Designing a minibinder for the YDG domain of At5g47160

Our target is the YDG domain of the YDG domain-containing protein At5g47160, from Arabidopsis thaliana.

Here is the target sequence: GSVPGIKVGDKIQFKAALSVIGLHFGIMSGIDYMYKGNKEVATSIVSSEGNDYGDRFINDVMIYCGQGGNMRSKDHKAIKDQKLVGGNLALANSIKEKTPVRVIRGERRLDNRGKDYVYDGLYRVEKYWEERGPQGNILFKFKLRR

And here is the starting minibinder: SLAVEVLKEFGYDLNEKEANKIMNEVVNEVIRFARKKGMTVDQLLKMMKSRLGRAMAMNARHKRILQRALEIIEAKLRAWVRAGGSDRGSSSSQ

In silico complex, binder last:
């Protein structure tokens, strides 16, 4: 849900501040979730400019790549299939549960002093599907709409 | 120290002086956010504590890290208020 006092376009420089303000609690994870009854449901996601996941924004639609599979490894550790667990499962469950997801975009600063994290509003997860990544592993893709 | 341990989890590798400096910068950002939104320090802390309590899906280690970060931030915010940081004229156009 929304965080009181936070509007679309608001910028936060420090990821620790995102956590304490309550926009996104994940320290290293790009997907936050909570339990609604017995189900994981997504609450927020972070998509950073220049990540290796190939996230896309087109008007009010976002295509977000799931987590896992060693997608961030630069040393060519074994790339694995992503799994529908944790944050990925939470995003999938959010389709049926119709729970809103805060989207935060990480933008590289012009002065190269890290990133600005920009609140981009509430989105809903419409669907997900599997794709094979460039290295042949299974990736999850999620379509979200503002 | 506590600041060093907390910031290490956010990917920093800092000594105590550097860690305290970063935590002060985080607190300053939180203060600026509160002022921009017209929130008192008490309102801000209540919001932050409430939202952390609702983040039940994260593992116990991450929850403890964020609780410790909030303790540091609360202590610094309270000290800032005691030093006159929230005087009634500072948020108006002066």
């Amino acid at each position: 849900g929304s965080v009181p006092g936070i509007k679309v376009g608001d910028k936060i420089q420090f990821k620790a501040a995102l956590s304490v303000i309550g926009l996104h609690f994940g320290i290293m994870s790009g997907i936050d979730y909570m339990y609604k009854g017995n189900k994981e449901v997504a609450t927020s996601i972070v998509s950073s400019e220049g990540n290796d996941y190939g996230d896309r924004f087109i008007n009010d639609v976002m295509i977000y790549c799931g987590q896992g599979g060693n997608m961030r490894s630069k040393d060519h550790k074994a790339i694995k299939d992503q799994k529908l667990v944790g944050g990925n499962l939470a995003l999938a469950n959010s389709i049926k549960e119709k729970t809103p997801v805060r989207v935060i975009r990480g933008e590289r600063r012009l002065d190269n002093r890290g990133k600005d994290y920009v609140y981009d509003g509430l989105y809903r997860v419409e669907k997900y599907w599997e794709e094979r990544g460039p290295q042949g592993n299974i990736l999850f893709k999620f379509k979200l709409r503002r | 120290s506590l600041a060093v341990e907390v910031l290490k989890e956010f990917g920093y590798d800092l000594n105590e002086k550097e860690a305290n400096k970063i935590m002060n910068e985080v607190v300053n950002e939180v203060i600026r956010f509160a002022r921009k939104k017209g929130m008192t320090v008490d309102q801000l802390l209540k919001m932050m504590k409430s939202r952390l309590g609702r983040a039940m899906a994260m593992n116990a280690r991450h929850k403890r890290i964020l609780q410790r970060a909030l303790e540091i931030i609360e202590a610094k915010l309270r000290a800032w208020v005691r030093a006159g940081g929230s005087d009634r004229g500072s948020s108006s156009s002066q």

Every structure and outcome we discuss reflects how a predictive model sees the interface, and none is a laboratory measurement.

Our first mutant changes the binder from A to P at position 57 and H to D at position 62. Computed binding stays about the same. The loop proline keeps alanine's contact with target Y33 and adds target Y35, while binder D62, in helix 4, lies against target I27 as histidine did. We keep the starting design.

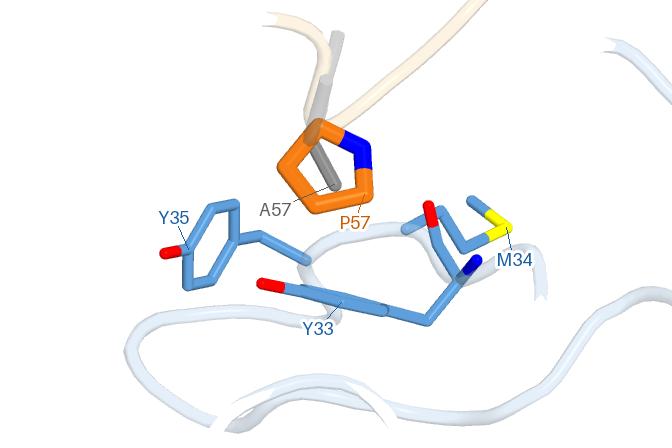
A to P at binder position 57, with the old side chain gray, the new one orange, and target Y33, M34 and Y35 blue. Only one of the repeated predictions is pictured each time, with dashes for its possible hydrogen bonds; some don't hold up in repeat predictions, and the text doesn't count them.

Now take R to N at position 51 with A to G at position 57. The predicted effect is negative. From helix 3, the long arginine reached target V3, G22 and F25, whereas asparagine touches target I21 and hydrogen bonds to its backbone. Glycine gives up target Y33. The shorter residues may simply cover too little surface.

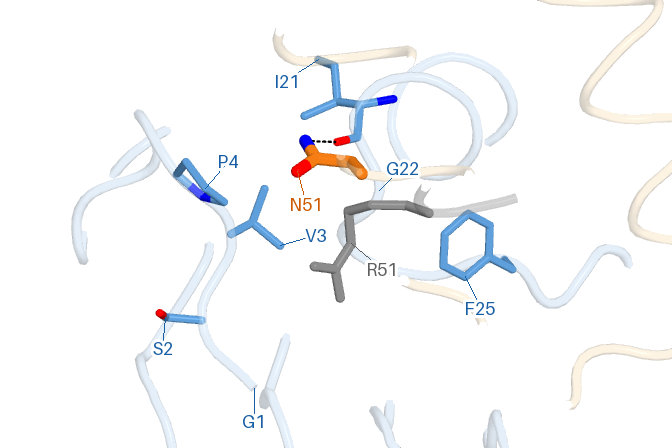
R to N at binder position 51, near target V3, I21, G22 and F25.

With E to I at position 29 and M to L at position 47, computed binding goes down. Binder E29, in helix 2, made hydrogen bonds to the backbone of target Q13 and F14, while binder M47 only grazed the target. An isoleucine side chain cannot form those bonds, a plausible cost, although the mutant cannot be placed reliably enough to check.

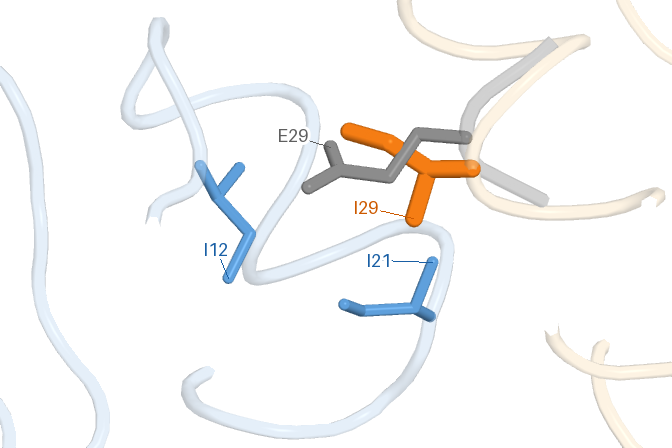
E to I at binder position 29, with the old binder overlaid on the new pose beside target I12 and I21.

Next come M to F at position 47 and M to T at position 58, a pair expected to enhance affinity. In helix 3, phenylalanine rests against target P4, which methionine hardly reached. In the following loop, position 58 trades target F25 for Y35. An aromatic ring against proline is often favorable, but either change could be responsible. We carry both forward in the best design so far.

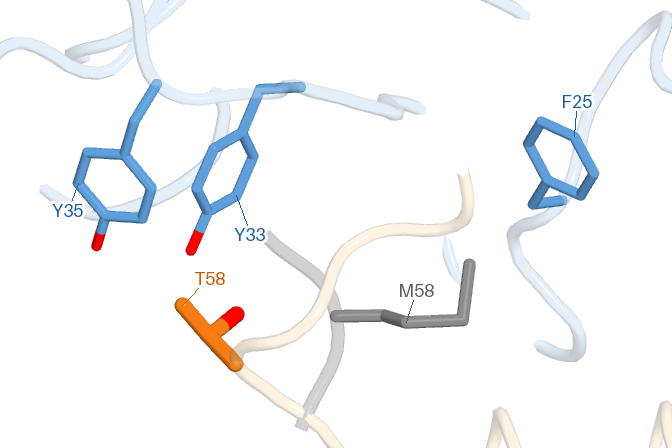
M to T at binder position 58, with target F25, Y33 and Y35.

On that background we try Y to E at position 12, E to L at position 25, M to P at position 56 and R to P at position 88. Computed binding falls. Binder E12 and P56 make firmer contact with target F14 and Y33, respectively, and position 88 still has no stable partner. However, binder positions 25 and 26 both lose target F14, and binder E29 loses its bond to the backbone of target Q13. A loosened helix 2 may outweigh the gains.

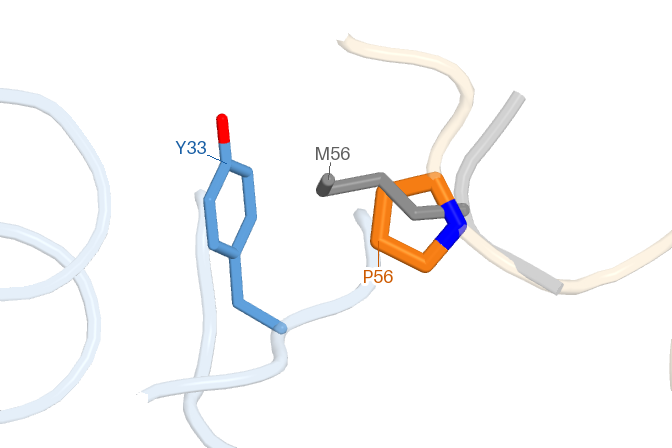
M to P at binder position 56, beside target Y33.

What about K to M at position 37 with L to Y at position 66? The predicted effect is strongly negative. Methionine preserves lysine's contacts with target P4 and G5. Binder L66 sat among target S19, F25 and I27; tyrosine keeps I27 and hydrogen bonds to the F25 backbone, but loses the other packing. Perhaps its longer, rigid side chain fits this spot poorly.

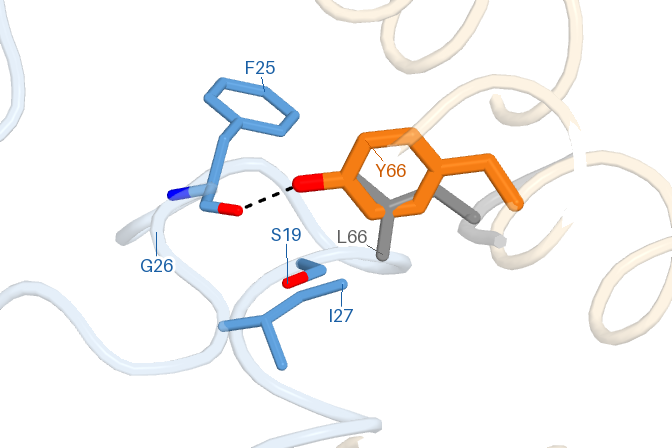
L to Y at binder position 66, among target S19, F25, G26 and I27.

Pairing F to T at position 10 with L to I at position 66 sends computed binding sharply down. Binder F10, in helix 1, covered target K15, A16 and I27, and shared that isoleucine with binder L66. The mutant has no dependable placement. Losing the ring could leave a gap, and both replacements branch close to the backbone, which may disturb these helices.

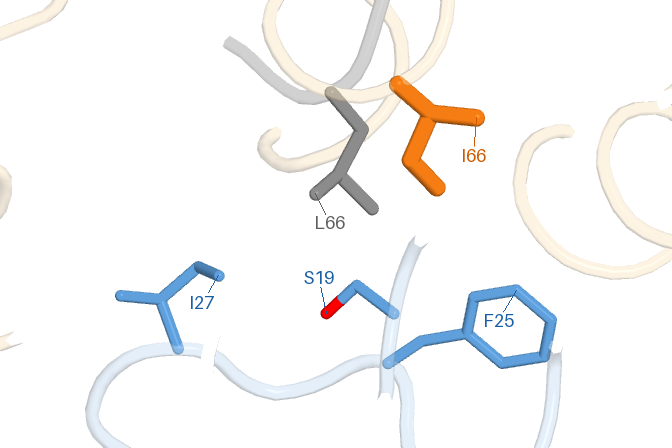
L to I at binder position 66, with target S19, F25 and I27.

The next mutant carries E to L at position 9 and M to W at position 48, and is expected to reduce affinity greatly. Binder E9 only brushed target I27 and M28, while binder M48 lay against target V20. Tryptophan may be too bulky there, but the new arrangement is too uncertain to tell.

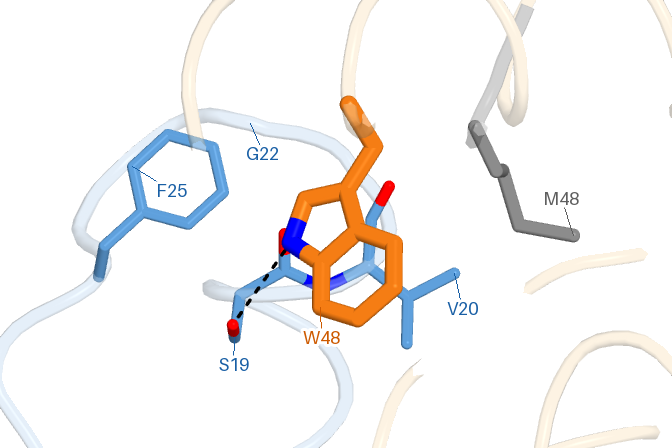
M to W at binder position 48, near target S19, V20, G22 and F25.

Consider Y to E at position 12 with V to I at position 26. Computed binding drops steeply. The tyrosine's light touch on target F14 disappears. Valine reached target F14, A16 and A17, whereas isoleucine keeps only F14. Farther away, binder A55 and T58 lose target F25 and Y35, respectively, suggesting that the whole binder sits differently.

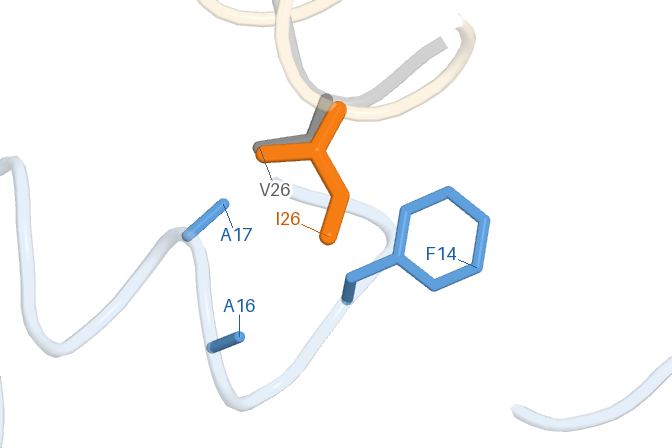
V to I at binder position 26, facing target F14, A16 and A17.

For F to Y at position 10 and R to Y at position 51, the predicted effect is large and negative. Binder Y10 keeps the old contacts and adds a hydrogen bond to target S19. Binder Y51 still bonds to the backbone of target G22, and replaces a close approach of positive charges with a hydrogen bond to target R102. These local contacts do not explain the result. One possible cost is that binder L66 loses target S19 and I27.

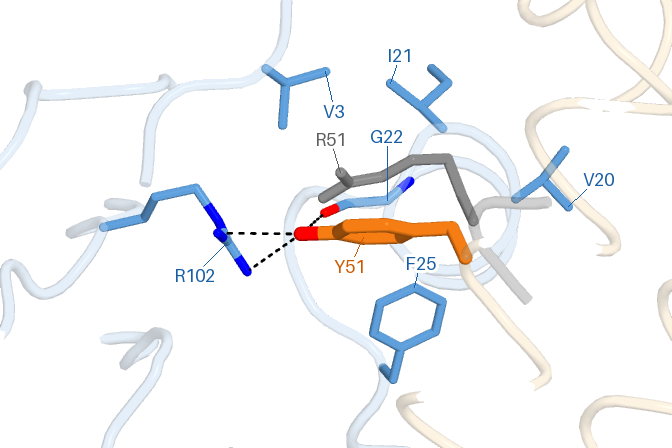
R to Y at binder position 51, with target I21, G22, F25 and R102.

We turn to I to W at position 22 and F to I at position 33. Computed binding goes far down. Both sit in binder helix 2, where I22 met target F14 and F33 spanned target P4, G5, I6 and I21. No trustworthy pose emerges. Crowding at the first site or an underfilled hydrophobic patch at the second could account for it.

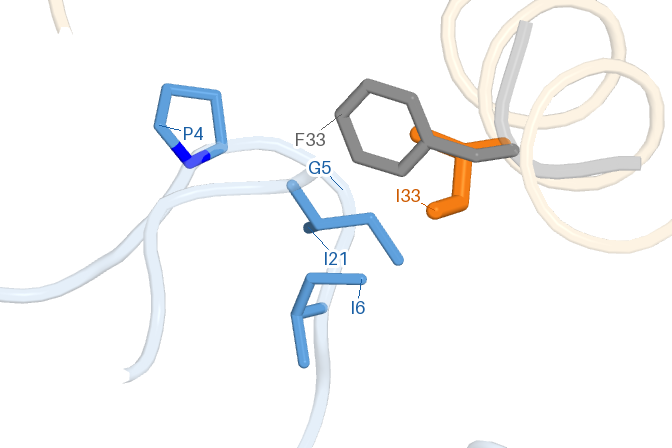
F to I at binder position 33, near target P4, G5, I6 and I21.

Another mutant combines K to L at position 37, L to Y at position 52, M to V at position 56 and I to Y at position 65. It is expected to reduce affinity substantially. Binder K37 had contacted target P4 and G5, and binder I65 target I27, while the other two only skimmed the surface. With the new pose unresolved, we cannot assign the loss to any one change.

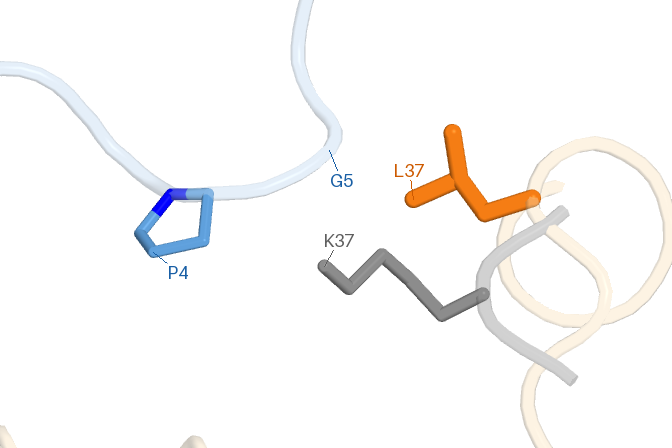
K to L at binder position 37, beside target P4 and G5.

With M to L at position 48 and M to Y at position 56, the predicted effect is negative. Leucine keeps target V20 and adds I21. Tyrosine, where methionine scarcely met the target, lies against target Y33 and M34 and hydrogen bonds to T43 and the Y33 backbone. Yet binder F10 loses target I27, and binder V26 and E29 lose target A17. Gains in the loop may come at the expense of helices 1 and 2.

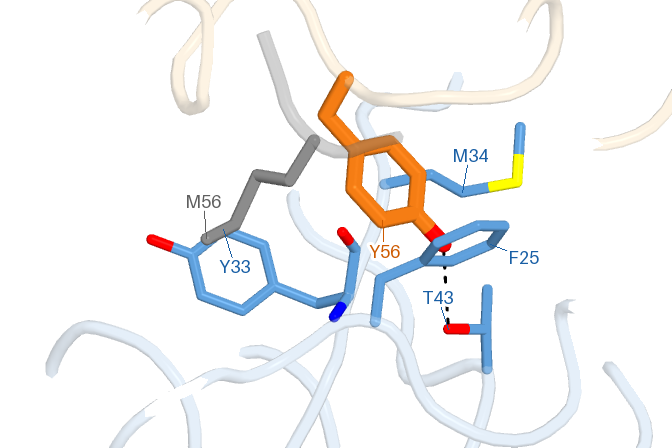
M to Y at binder position 56, with target F25, Y33, M34 and T43.

Now we make E to L at position 25 and F to S at position 33, and computed binding falls a long way. Binder E25 had leaned on target F14, and binder F33 on the patch around target I6 and I21. The mutant's placement is uncertain, but a small polar serine seems a poor substitute for a ring covering hydrophobic surface.

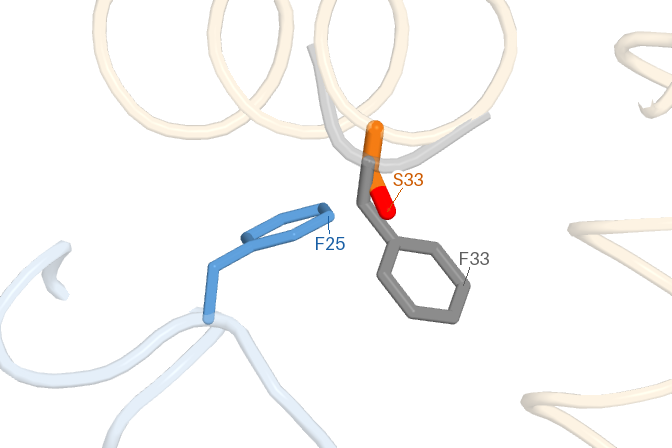
F to S at binder position 33, with the old binder superimposed on the new pose and target F25 drawn.

Combining M to P at position 56 with I to T at position 65 leaves computed binding essentially unchanged. Proline turns a glancing contact with target Y33 into packing against F25, Y33 and M34, and threonine retains target I27. Meanwhile, binder R51 loses its bond to target G22, and binder L66 loses target I27. These effects may cancel. The best design so far is still the start plus F47 and T58.

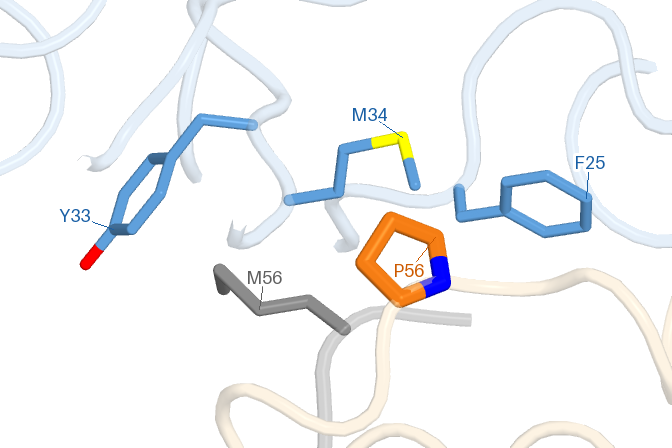
M to P at binder position 56, among target F25, Y33 and M34.

Suppose we change E to F at position 9, E to M at position 25, F to V at position 47 and I to E at position 65. This is expected to reduce affinity severely. Binder E9 was peripheral, while binder E25, F47 and I65 met target F14, P4 and I27, respectively. We get no reliable new pose, but losing the ring beside a proline or setting a charge against an isoleucine could be costly.

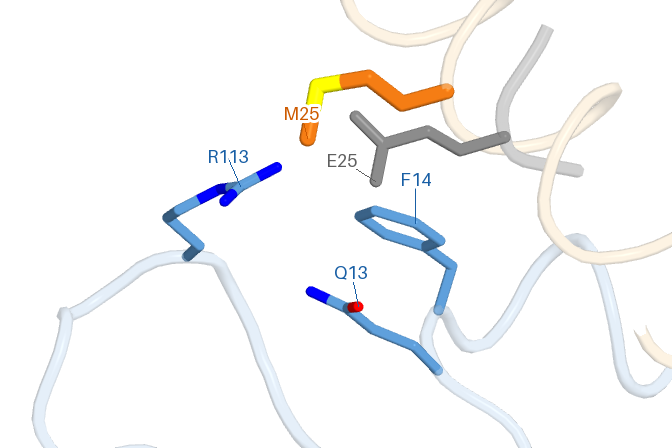
E to M at binder position 25, with target Q13, F14 and R113.

Next, M to P at position 56 comes with H to D at position 62. Computed binding goes up sharply. Proline settles against target F25 and M34, where methionine only grazed Y33. Aspartate keeps histidine's contact with target I27 and adds a hydrogen bond to its backbone. Along helix 3, binder F47, M48 and L52 gain target V3, I21 and F25, respectively. Proline may stiffen the loop while aspartate anchors helix 4. Both have appeared in mutants that brought no gain, so the benefit seems to depend on context. This becomes the best design so far.

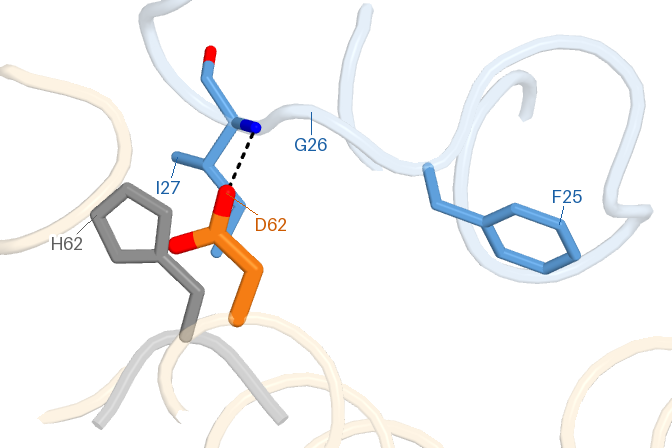
H to D at binder position 62, beside target F25, G26 and I27.

To that we add V to I at position 26, V to L at position 30, L to V at position 52 and N to L at position 59. The predicted effect is positive. Isoleucine again keeps target F14 and loses A16 and A17, but position 30 now trades target I21 for A17 and V20, perhaps filling the gap. Position 52 moves from target F25 to V20, which binder L70 also gains. Position 59 exchanges a hydrogen bond to target D32 for packing against F25 and D32. Fuller burial of target V20 may help, though no change is isolated. We keep all four.

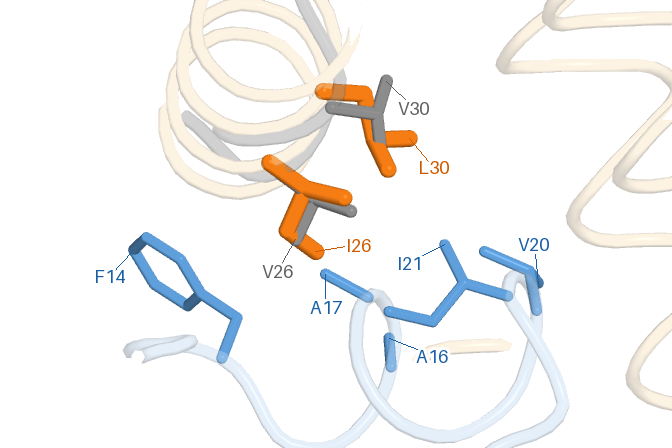
V to I at binder position 26 and V to L at position 30, with target F14, A16, A17, V20 and I21.

This mutant is our overall best, with a confidently predicted interface and computed binding far above the start. Here is its sequence: SLAVEVLKEFGYDLNEKEANKIMNEIVNELIRFARKKGMTVDQLLKFMKSRVGRAPATLARDKRILQRALEIIEAKLRAWVRAGGSDRGSSSSQ

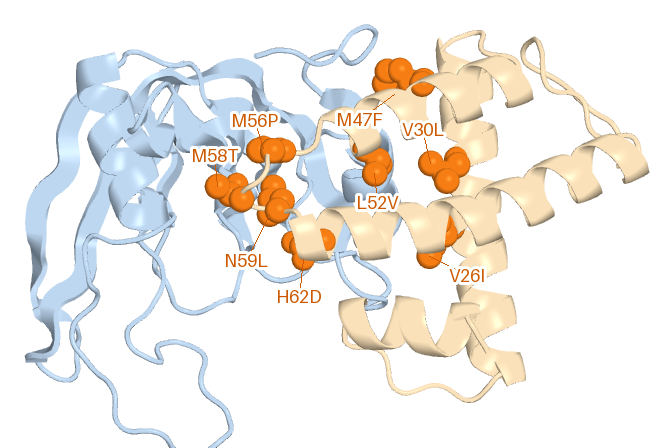
The final complex, with the target pale blue, the binder pale orange, and side chains that differ from the start as orange spheres.

So what does this target want? The predictions favor well-fitted hydrophobic side chains across its nonpolar surface. Phenylalanines at binder positions 10, 33 and 47 cover the patches around target I27, I6 and V3, respectively. Medium-sized residues at binder positions 30, 48, 52, 70 and 73 surround target V20, while binder I26 meets target F14 and binder L66 sits among target S19, F25 and I27.

They also favor polar side chains that reach the target's backbone: binder E29 to target Q13 and F14, binder R51 to target G22, and binder D62 to target I27. That aspartate does best alongside a loop carrying P56 and T58.

Remembering that changes always came in groups, the predictions argue against shrinking the binder's phenylalanines, putting bulky aromatics at positions 22, 48, 52 or 65, and replacing E29, R51 or L66. Nor do they reward a new local hydrogen bond when the established packing elsewhere is lost.